Biochemist: This site mixes oily side chains with scattered charges and loop backbone. How does a binder cover the oily parts without stranding polar groups away from water? The target is an RrF2 family transcriptional regulator from Thermanaerothrix, and the mutations all belong to a 76-residue minibinder.

Target: MLKISRRFDYGLQIMLALAKTGDHPIATAVLSRNLDIPLPFMHQIAHTLMQKGLIKTIPGPRGGIRLNRSPDSINLREIMEALEGPIHLSPCLESANACPHRETCVYLPVWASLQDAINRALQSLTLEKLASQGPQQILREMHAWRSQLEICQPEAAG

Starting binder: MSEEEELLEMYKEAVEYFLEYMEEELEKLEELLKSNKNNPKAFRIIKAFYKMFIEYGKDMLELLERKIKKMRRRKQ

The predicted pose of the binder on its target:
Amino acid sequence: MLKISRRFDYGLQIMLALAKTGDHPIATAVLSRNLDIPLPFMHQIAHTLMQKGLIKTIPGPRGGIRLNRSPDSINLREIMEALEGPIHLSPCLESANACPHRETCVYLPVWASLQDAINRALQSLTLEKLASQGPQQILREMHAWRSQLEICQPEAAG
Amino acid sequence: MSEEEELLEMYKEAVEYFLEYMEEELEKLEELLKSNKNNPKAFRIIKAFYKMFIEYGKDMLELLERKIKKMRRRKQ
């Protein structure tokens, strides 16, 4: 489900900081101090982000971590799924075998429609936008996105 | 009750469950924000996201309720 945890907050802060420094790697100890993130958590979160291909390590005394892809190619959905796991509104959406009545489940089209809307909204927020735009501009984008959501999807699913 | 009406009631029930979940998650987020005096940009964005989807779910509920009410009036 759509989860907000200290792990996600720390992970997003790390990604935002890396987006603002461009190609220059930052030592994890420096990030830990600058973001007020305990170093053990910093190492755990960085390891997760690296495993998911969002950051990479640069070895050596002037090394550290940096983004593995351009900020405009990384979106909020990817960051959230890396840190919190796949987003599923219902057990029936988790796998083909998660719901014993999946083929006849009348609720599945509604859950799928809501899940799709959430995924598209999260995908529209790139790391570049999150790092470069002020809070008011991001809020305006989210309000505009809401007005574009399709409200009549349950009828189409039937 | 017709099959169409029954299906719309089930859709309404699924949306009501979604709203209940999102409102509970929003309350948890607001408690986290109280414990963090420097509300980071990430939390404000995600809070707006929860609020947007709660409003979306309420809009869906209203549409479903109007359709069900319209169907029942035609039978009167």

Structural biologist: None of these binders has been made or assayed; structures and outcomes alike are predictions. At first, the binder has no reliable placement on the target.

Biochemist: The first trial makes p.Ala48Asp and p.Leu63Ile in helix 2, with no earlier contacts to go on. Is it true that binding is unaffected?

Structural biologist: Yes, predicted binding is essentially unchanged. The placement remains uncertain, and the starting sequence stays the working design.

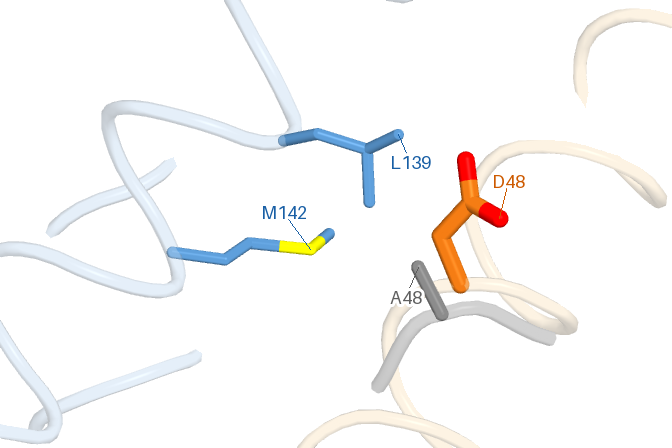
Binder p.Ala48Asp, with the old side chain gray, the new one orange, and target Leu139 and Met142 blue. Each close-up shows one of several predicted models, with close polar atoms joined by dashes; the discussion ignores those that don't recur across predictions.

Biochemist: Next come p.Met10Phe in helix 1 and p.Leu63His, again without defined contacts. Should I worry about binding?

Structural biologist: No, they seem to leave predicted binding alone. There is still no dependable interface to interpret, and neither is kept.

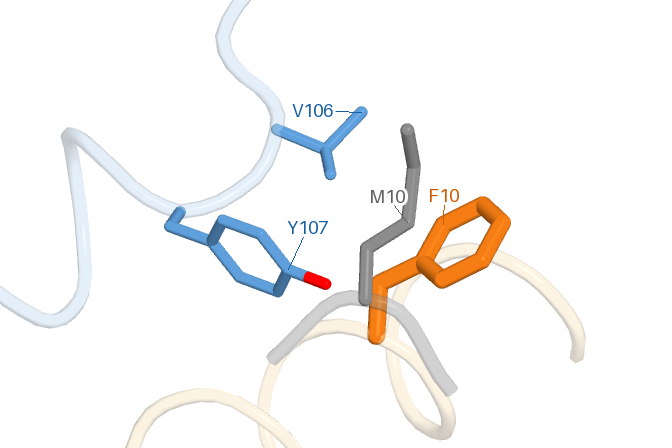
Binder p.Met10Phe with target Val106 and Tyr107.

Biochemist: Phe49 in helix 2 has no assignable partners either. Is p.Phe49Ile a help, a hindrance or neither?

Structural biologist: A large predicted help, giving a new working design. The binder now settles into place, with Ile49 against target Phe8, Leu76 and Met80. That hydrophobic patch probably accommodates a compact, branched side chain better than a broad ring.

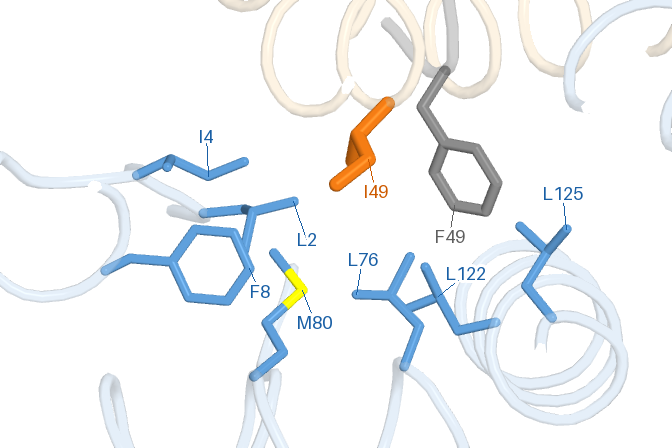
Binder p.Phe49Ile with target residues including Phe8, Leu76 and Met80.

Biochemist: Phe18 in helix 1 touches target Leu89, Trp111 and Leu114; Ile46 in helix 2 touches target Ile4, Phe8 and Asp9. Would p.Phe18Val with p.Ile46Glu leave binding unaffected?

Structural biologist: No, predicted binding drops, so both are discarded. The placement becomes uncertain again. Valine may cover too little, and glutamate may be repelled by target Asp9, but their effects cannot be separated.

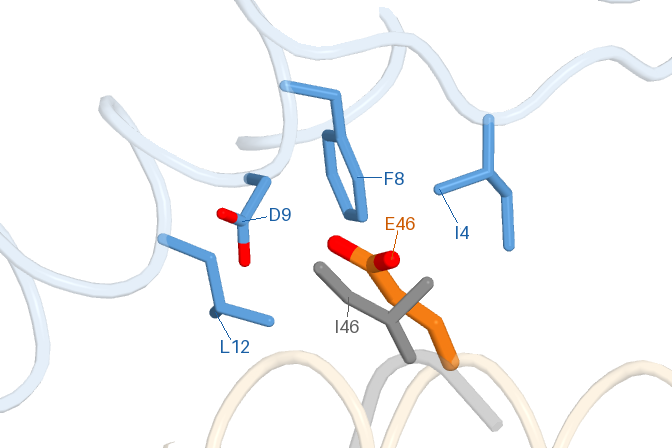
Binder p.Ile46Glu with target Ile4, Phe8, Asp9 and Leu12.

Biochemist: Tyr56 in helix 2 lies against target Ala117, Ile118 and Arg146. I worry that p.Tyr56Ala might wreck binding. Should I?

Structural biologist: Yes, binding is predicted to worsen, and Tyr56 stays. Alanine touches only target Trp145, and contacts elsewhere disappear, including binder Asn39's hydrogen bond to target Gln13. A methyl group probably cannot fill the space the ring occupies.

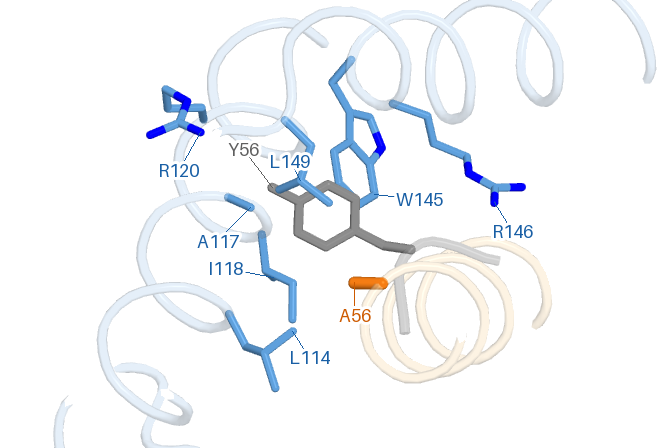
Binder p.Tyr56Ala with target residues including Ala117, Ile118, Trp145 and Arg146.

Biochemist: In helix 2, Lys41 touches target Ala131 and Tyr50 touches target Ile4, each hydrogen-bonding to its partner's backbone. Your verdict on p.Lys41Arg with p.Tyr50His?

Structural biologist: A predicted hindrance; neither is kept. The binder shifts. Arg41 bonds to the backbone of target Leu130, Ala131 and Gln133 but approaches the target's positive Lys20. His50 touches target Leu2 and Ile4 without the hydrogen bond. Either the repulsion or that missing bond could be responsible.

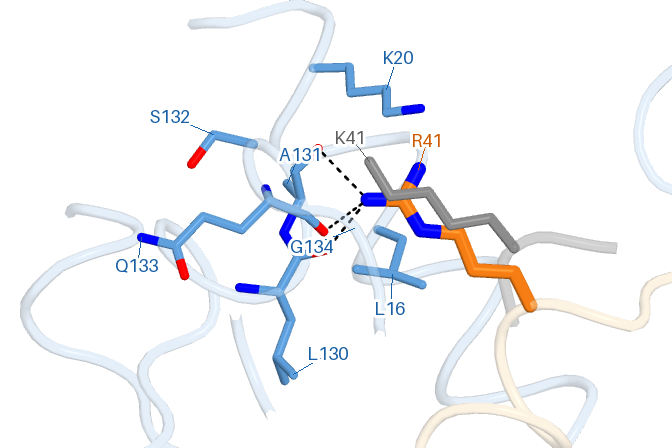
Binder p.Lys41Arg with target residues including Lys20, Leu130, Ala131 and Gln133.

Biochemist: In helix 1, Met10 meets target Val106 and Tyr107, and Tyr11 meets target Pro109, Val110 and Ile151. Is binding indifferent to p.Met10Glu with p.Tyr11Ile?

Structural biologist: No, computed binding falls, and the working design stands. Glu10 only grazes methionine's partners, while Ile11 retains just target Val110. The pair probably buries less hydrophobic surface.

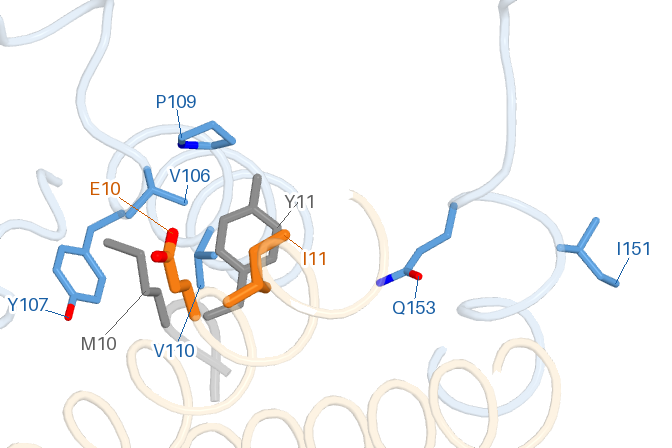
Binder p.Tyr11Ile and p.Met10Glu with target residues including Val106, Tyr107 and Val110.

Biochemist: Also in helix 1, Tyr21 touches target Met1 and Leu2, bonding to the latter's backbone, while Leu33 has no consistent partner. Should p.Tyr21Met with p.Leu33Glu concern me?

Structural biologist: Yes, binding is expected to weaken, so neither stays. Met21 touches target Met1 and Trp111 without that bond, and Glu33 finds no lasting partner. Contacts elsewhere come and go, leaving the cause unclear.

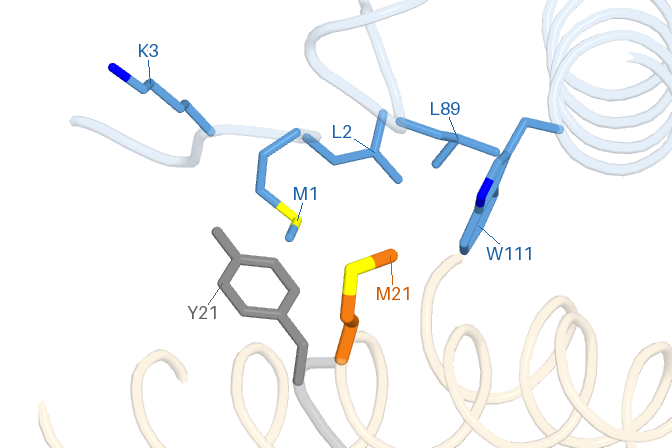
Binder p.Tyr21Met with target residues including Met1, Leu2 and Trp111.

Biochemist: Phe18 still rests on target Leu89, Trp111 and Leu114, whereas Phe43 in helix 2 makes no persistent contact. Do p.Phe18Trp and p.Phe43Arg help, hinder or neither?

Structural biologist: They help predicted binding, and both enter the working design. Trp18 keeps those partners and adds target Met1; Arg43 remains unengaged. Binder Tyr11 gains a hydrogen bond to the backbone of target Val106. The larger ring may cover more surface, though arginine may also suit an exposed position.

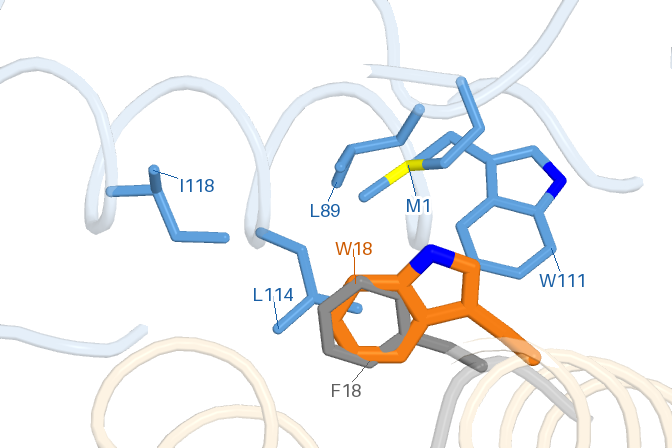
Binder p.Phe18Trp with target residues including Met1, Leu89, Trp111 and Leu114.

Biochemist: Besides that bond, Tyr11 now contacts target Val106, Tyr107 and Val110. Glu25 in helix 1 just brushes target Lys3. Would p.Tyr11Leu with p.Glu25His leave binding as it is?

Structural biologist: No, predicted binding drops sharply, and both are rejected. The binder loses its reliable placement. Leucine's side chain cannot donate a hydrogen bond, and histidine removes a negative charge near target Lys3; either might matter.

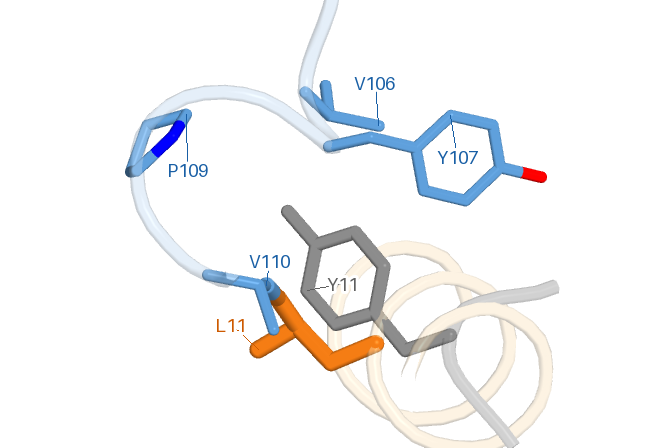
Binder p.Tyr11Leu with target Val106, Tyr107, Pro109 and Val110.

Biochemist: Then p.Tyr11Arg replaces that same tyrosine, while p.Glu55Asp shortens a helix 2 residue salt-bridged to target Arg146. Should I fear for binding?

Structural biologist: No, the pair is predicted to enhance it, and both carry forward. Arg11 keeps the bond to target Val106 and touches Val110. Asp55 lies against target His143 and Arg146, with a hydrogen bond to the first and a backbone hydrogen bond to the second. A long hydrogen-bond donor may suffice at position 11, but the gain could come from either mutation.

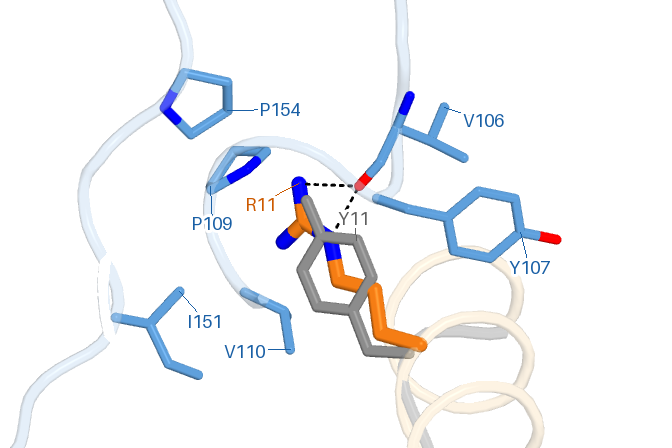
Binder p.Tyr11Arg with target residues including Val106 and Val110.

Biochemist: Arg43 now forms a salt bridge with target Asp9, though close to target Arg6. Ile46 still meets target Ile4, Phe8 and Asp9. How do you judge p.Arg43Trp with p.Ile46Tyr?

Structural biologist: A large predicted hindrance, so neither survives. Trp43 touches target Ile4. Tyr46 touches target Lys3, Ile4, Phe8 and Met80, bonding to Lys3's backbone. The binder shifts, losing the salt bridge and Lys41's bonds to target Ala131 and Gln133. The bulky rings may gain their contacts by displacing the helix.

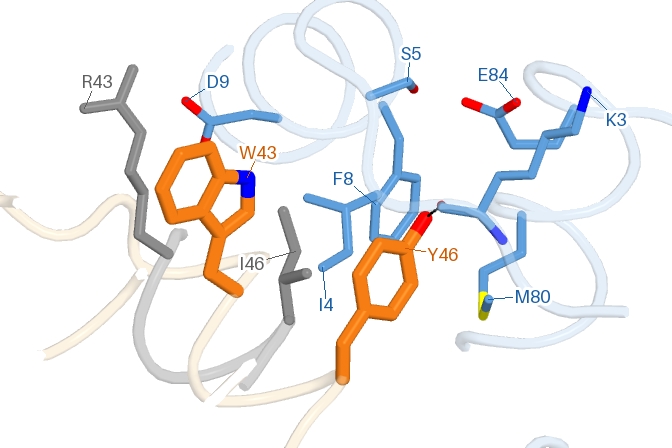
Binder p.Ile46Tyr and p.Arg43Trp with target residues including Lys3, Ile4, Phe8 and Asp9.

Biochemist: Met10 now touches target Tyr107, and Leu63 touches target Glu150 and Ile151. Is it true that p.Met10Asp with p.Leu63Ile makes no difference?

Structural biologist: Yes, predicted binding is about the same, and the working design is unchanged. Asp10 still meets target Tyr107, while Ile63 meets target Leu149 and Ile151. These positions appear to tolerate some variation.

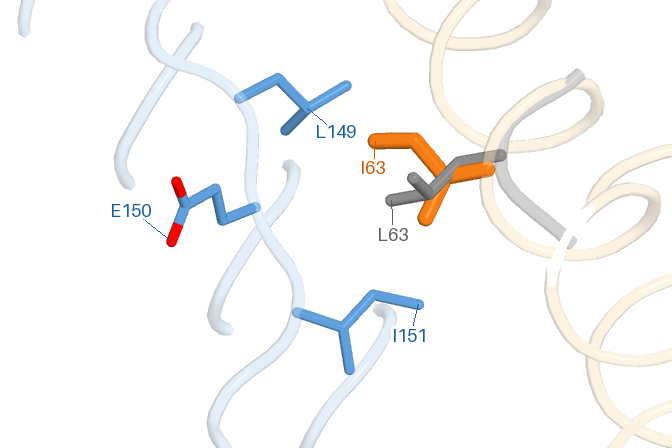
Binder p.Leu63Ile with target Leu149, Glu150 and Ile151.

Biochemist: Tyr21 touches target Met1 and bonds to Leu2's backbone; Ala48 sits against target Leu139 and Met142. Is p.Tyr21Glu with p.Ala48Asn cause for worry?

Structural biologist: No, modelled binding improves, and both join the working design. Glu21 retains only target Met1. Asn48 keeps alanine's partners and hydrogen-bonds to the backbone of target Pro135. Binder Met22 also reaches target Leu2, and binder Leu32 and Ser35 engage target Arg6. Together these gains may outweigh tyrosine's lost bond.

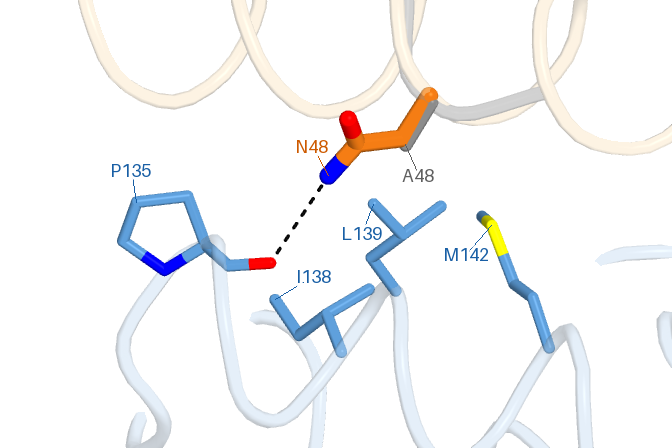
Binder p.Ala48Asn with target Pro135, Ile138, Leu139 and Met142.

Biochemist: Glu25 rests on target Lys3. Tyr56 nestles among target Ala117, Ile118, His143, Trp145 and Arg146, bonding to the target backbone at Met142, Trp145 and Arg146. Would p.Glu25Trp with p.Tyr56Thr leave binding unaffected?

Structural biologist: No, predicted binding falls steeply; both are discarded. Trp25 still touches target Lys3, but Thr56 reaches only target Leu149. As with alanine, losing the ring probably hurts, although Trp25 may contribute.

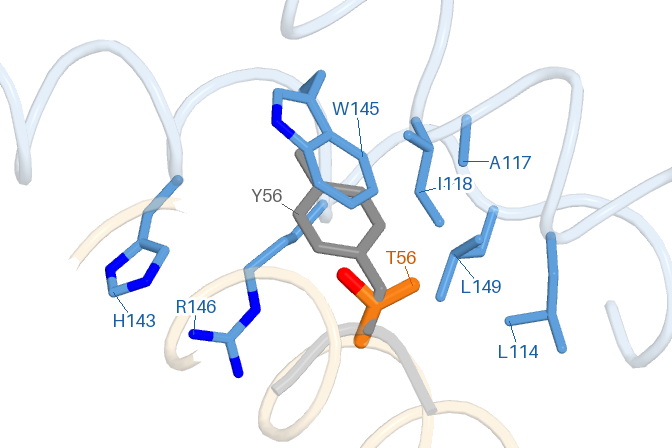
Binder p.Tyr56Thr with target residues including Ile118, Trp145, Arg146 and Leu149.

Biochemist: Ile49 contacts target Ile4, Phe8, Leu76 and Met80. Met60, further along helix 2, contacts target Val110, Leu114, Leu149 and Ile151. Your verdict on p.Ile49Val with p.Met60Leu?

Structural biologist: A predicted hindrance, so neither is adopted. Val49 meets target Leu122 and Met142 instead, and Leu60 loses target Leu149. Valine may be too short where phenylalanine seems too bulky, though leucine's reduced reach could matter too.

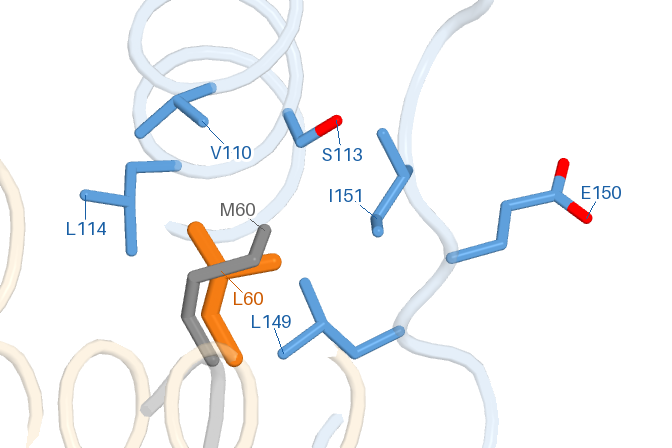
Binder p.Met60Leu with target residues including Val110, Leu114, Leu149 and Ile151.

Biochemist: Which design comes out best overall?

Structural biologist: The one carrying p.Tyr11Arg, p.Phe18Trp, p.Tyr21Glu, p.Phe43Arg, p.Ala48Asn, p.Phe49Ile and p.Glu55Asp. Its interface is confidently modelled, and its predicted binding is far better than the starting binder's.

Final binder: MSEEEELLEMRKEAVEYWLEEMEEELEKLEELLKSNKNNPKARRIIKNIYKMFIDYGKDMLELLERKIKKMRRRKQ

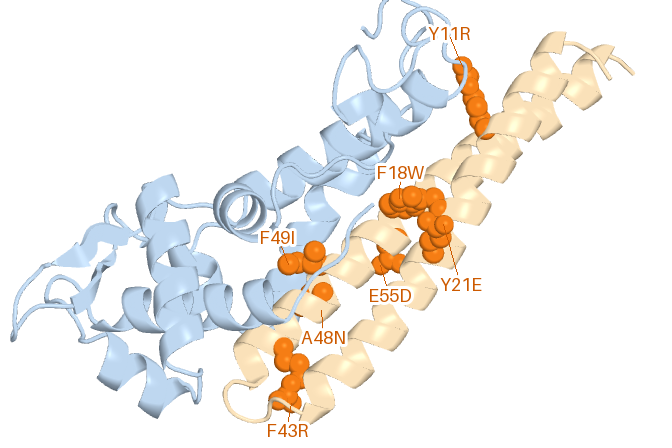
The whole final complex, with the target pale blue, the binder pale orange, and side chains that differ from the start as orange spheres.

Biochemist: So what does this target want from a binder?

Structural biologist: The predictions favor a closely fitted hydrophobic face on helix 2. The clearest evidence, from single mutations, supports isoleucine at 49, against target Phe8, Leu76 and Met80, and tyrosine at 56, beside target Ile118 and Arg146.

Paired mutations suggest, less certainly, isoleucine at binder position 46, a large aromatic at 18 and flexible methionine at 60. Around these, the predictions favor hydrogen bonds to the target's backbone from binder Arg11, Lys41, Asn48 and Tyr50, with a short acidic side chain at 55 near target His143 and Arg146.

They disfavor shrinking binder position 56 or placing phenylalanine at 49. With the caution that paired mutations require, they also argue against valine at 18 or 49, charge or a bulky ring at 46, branched hydrophobic side chains at 11, and positive charge reaching toward target Lys20.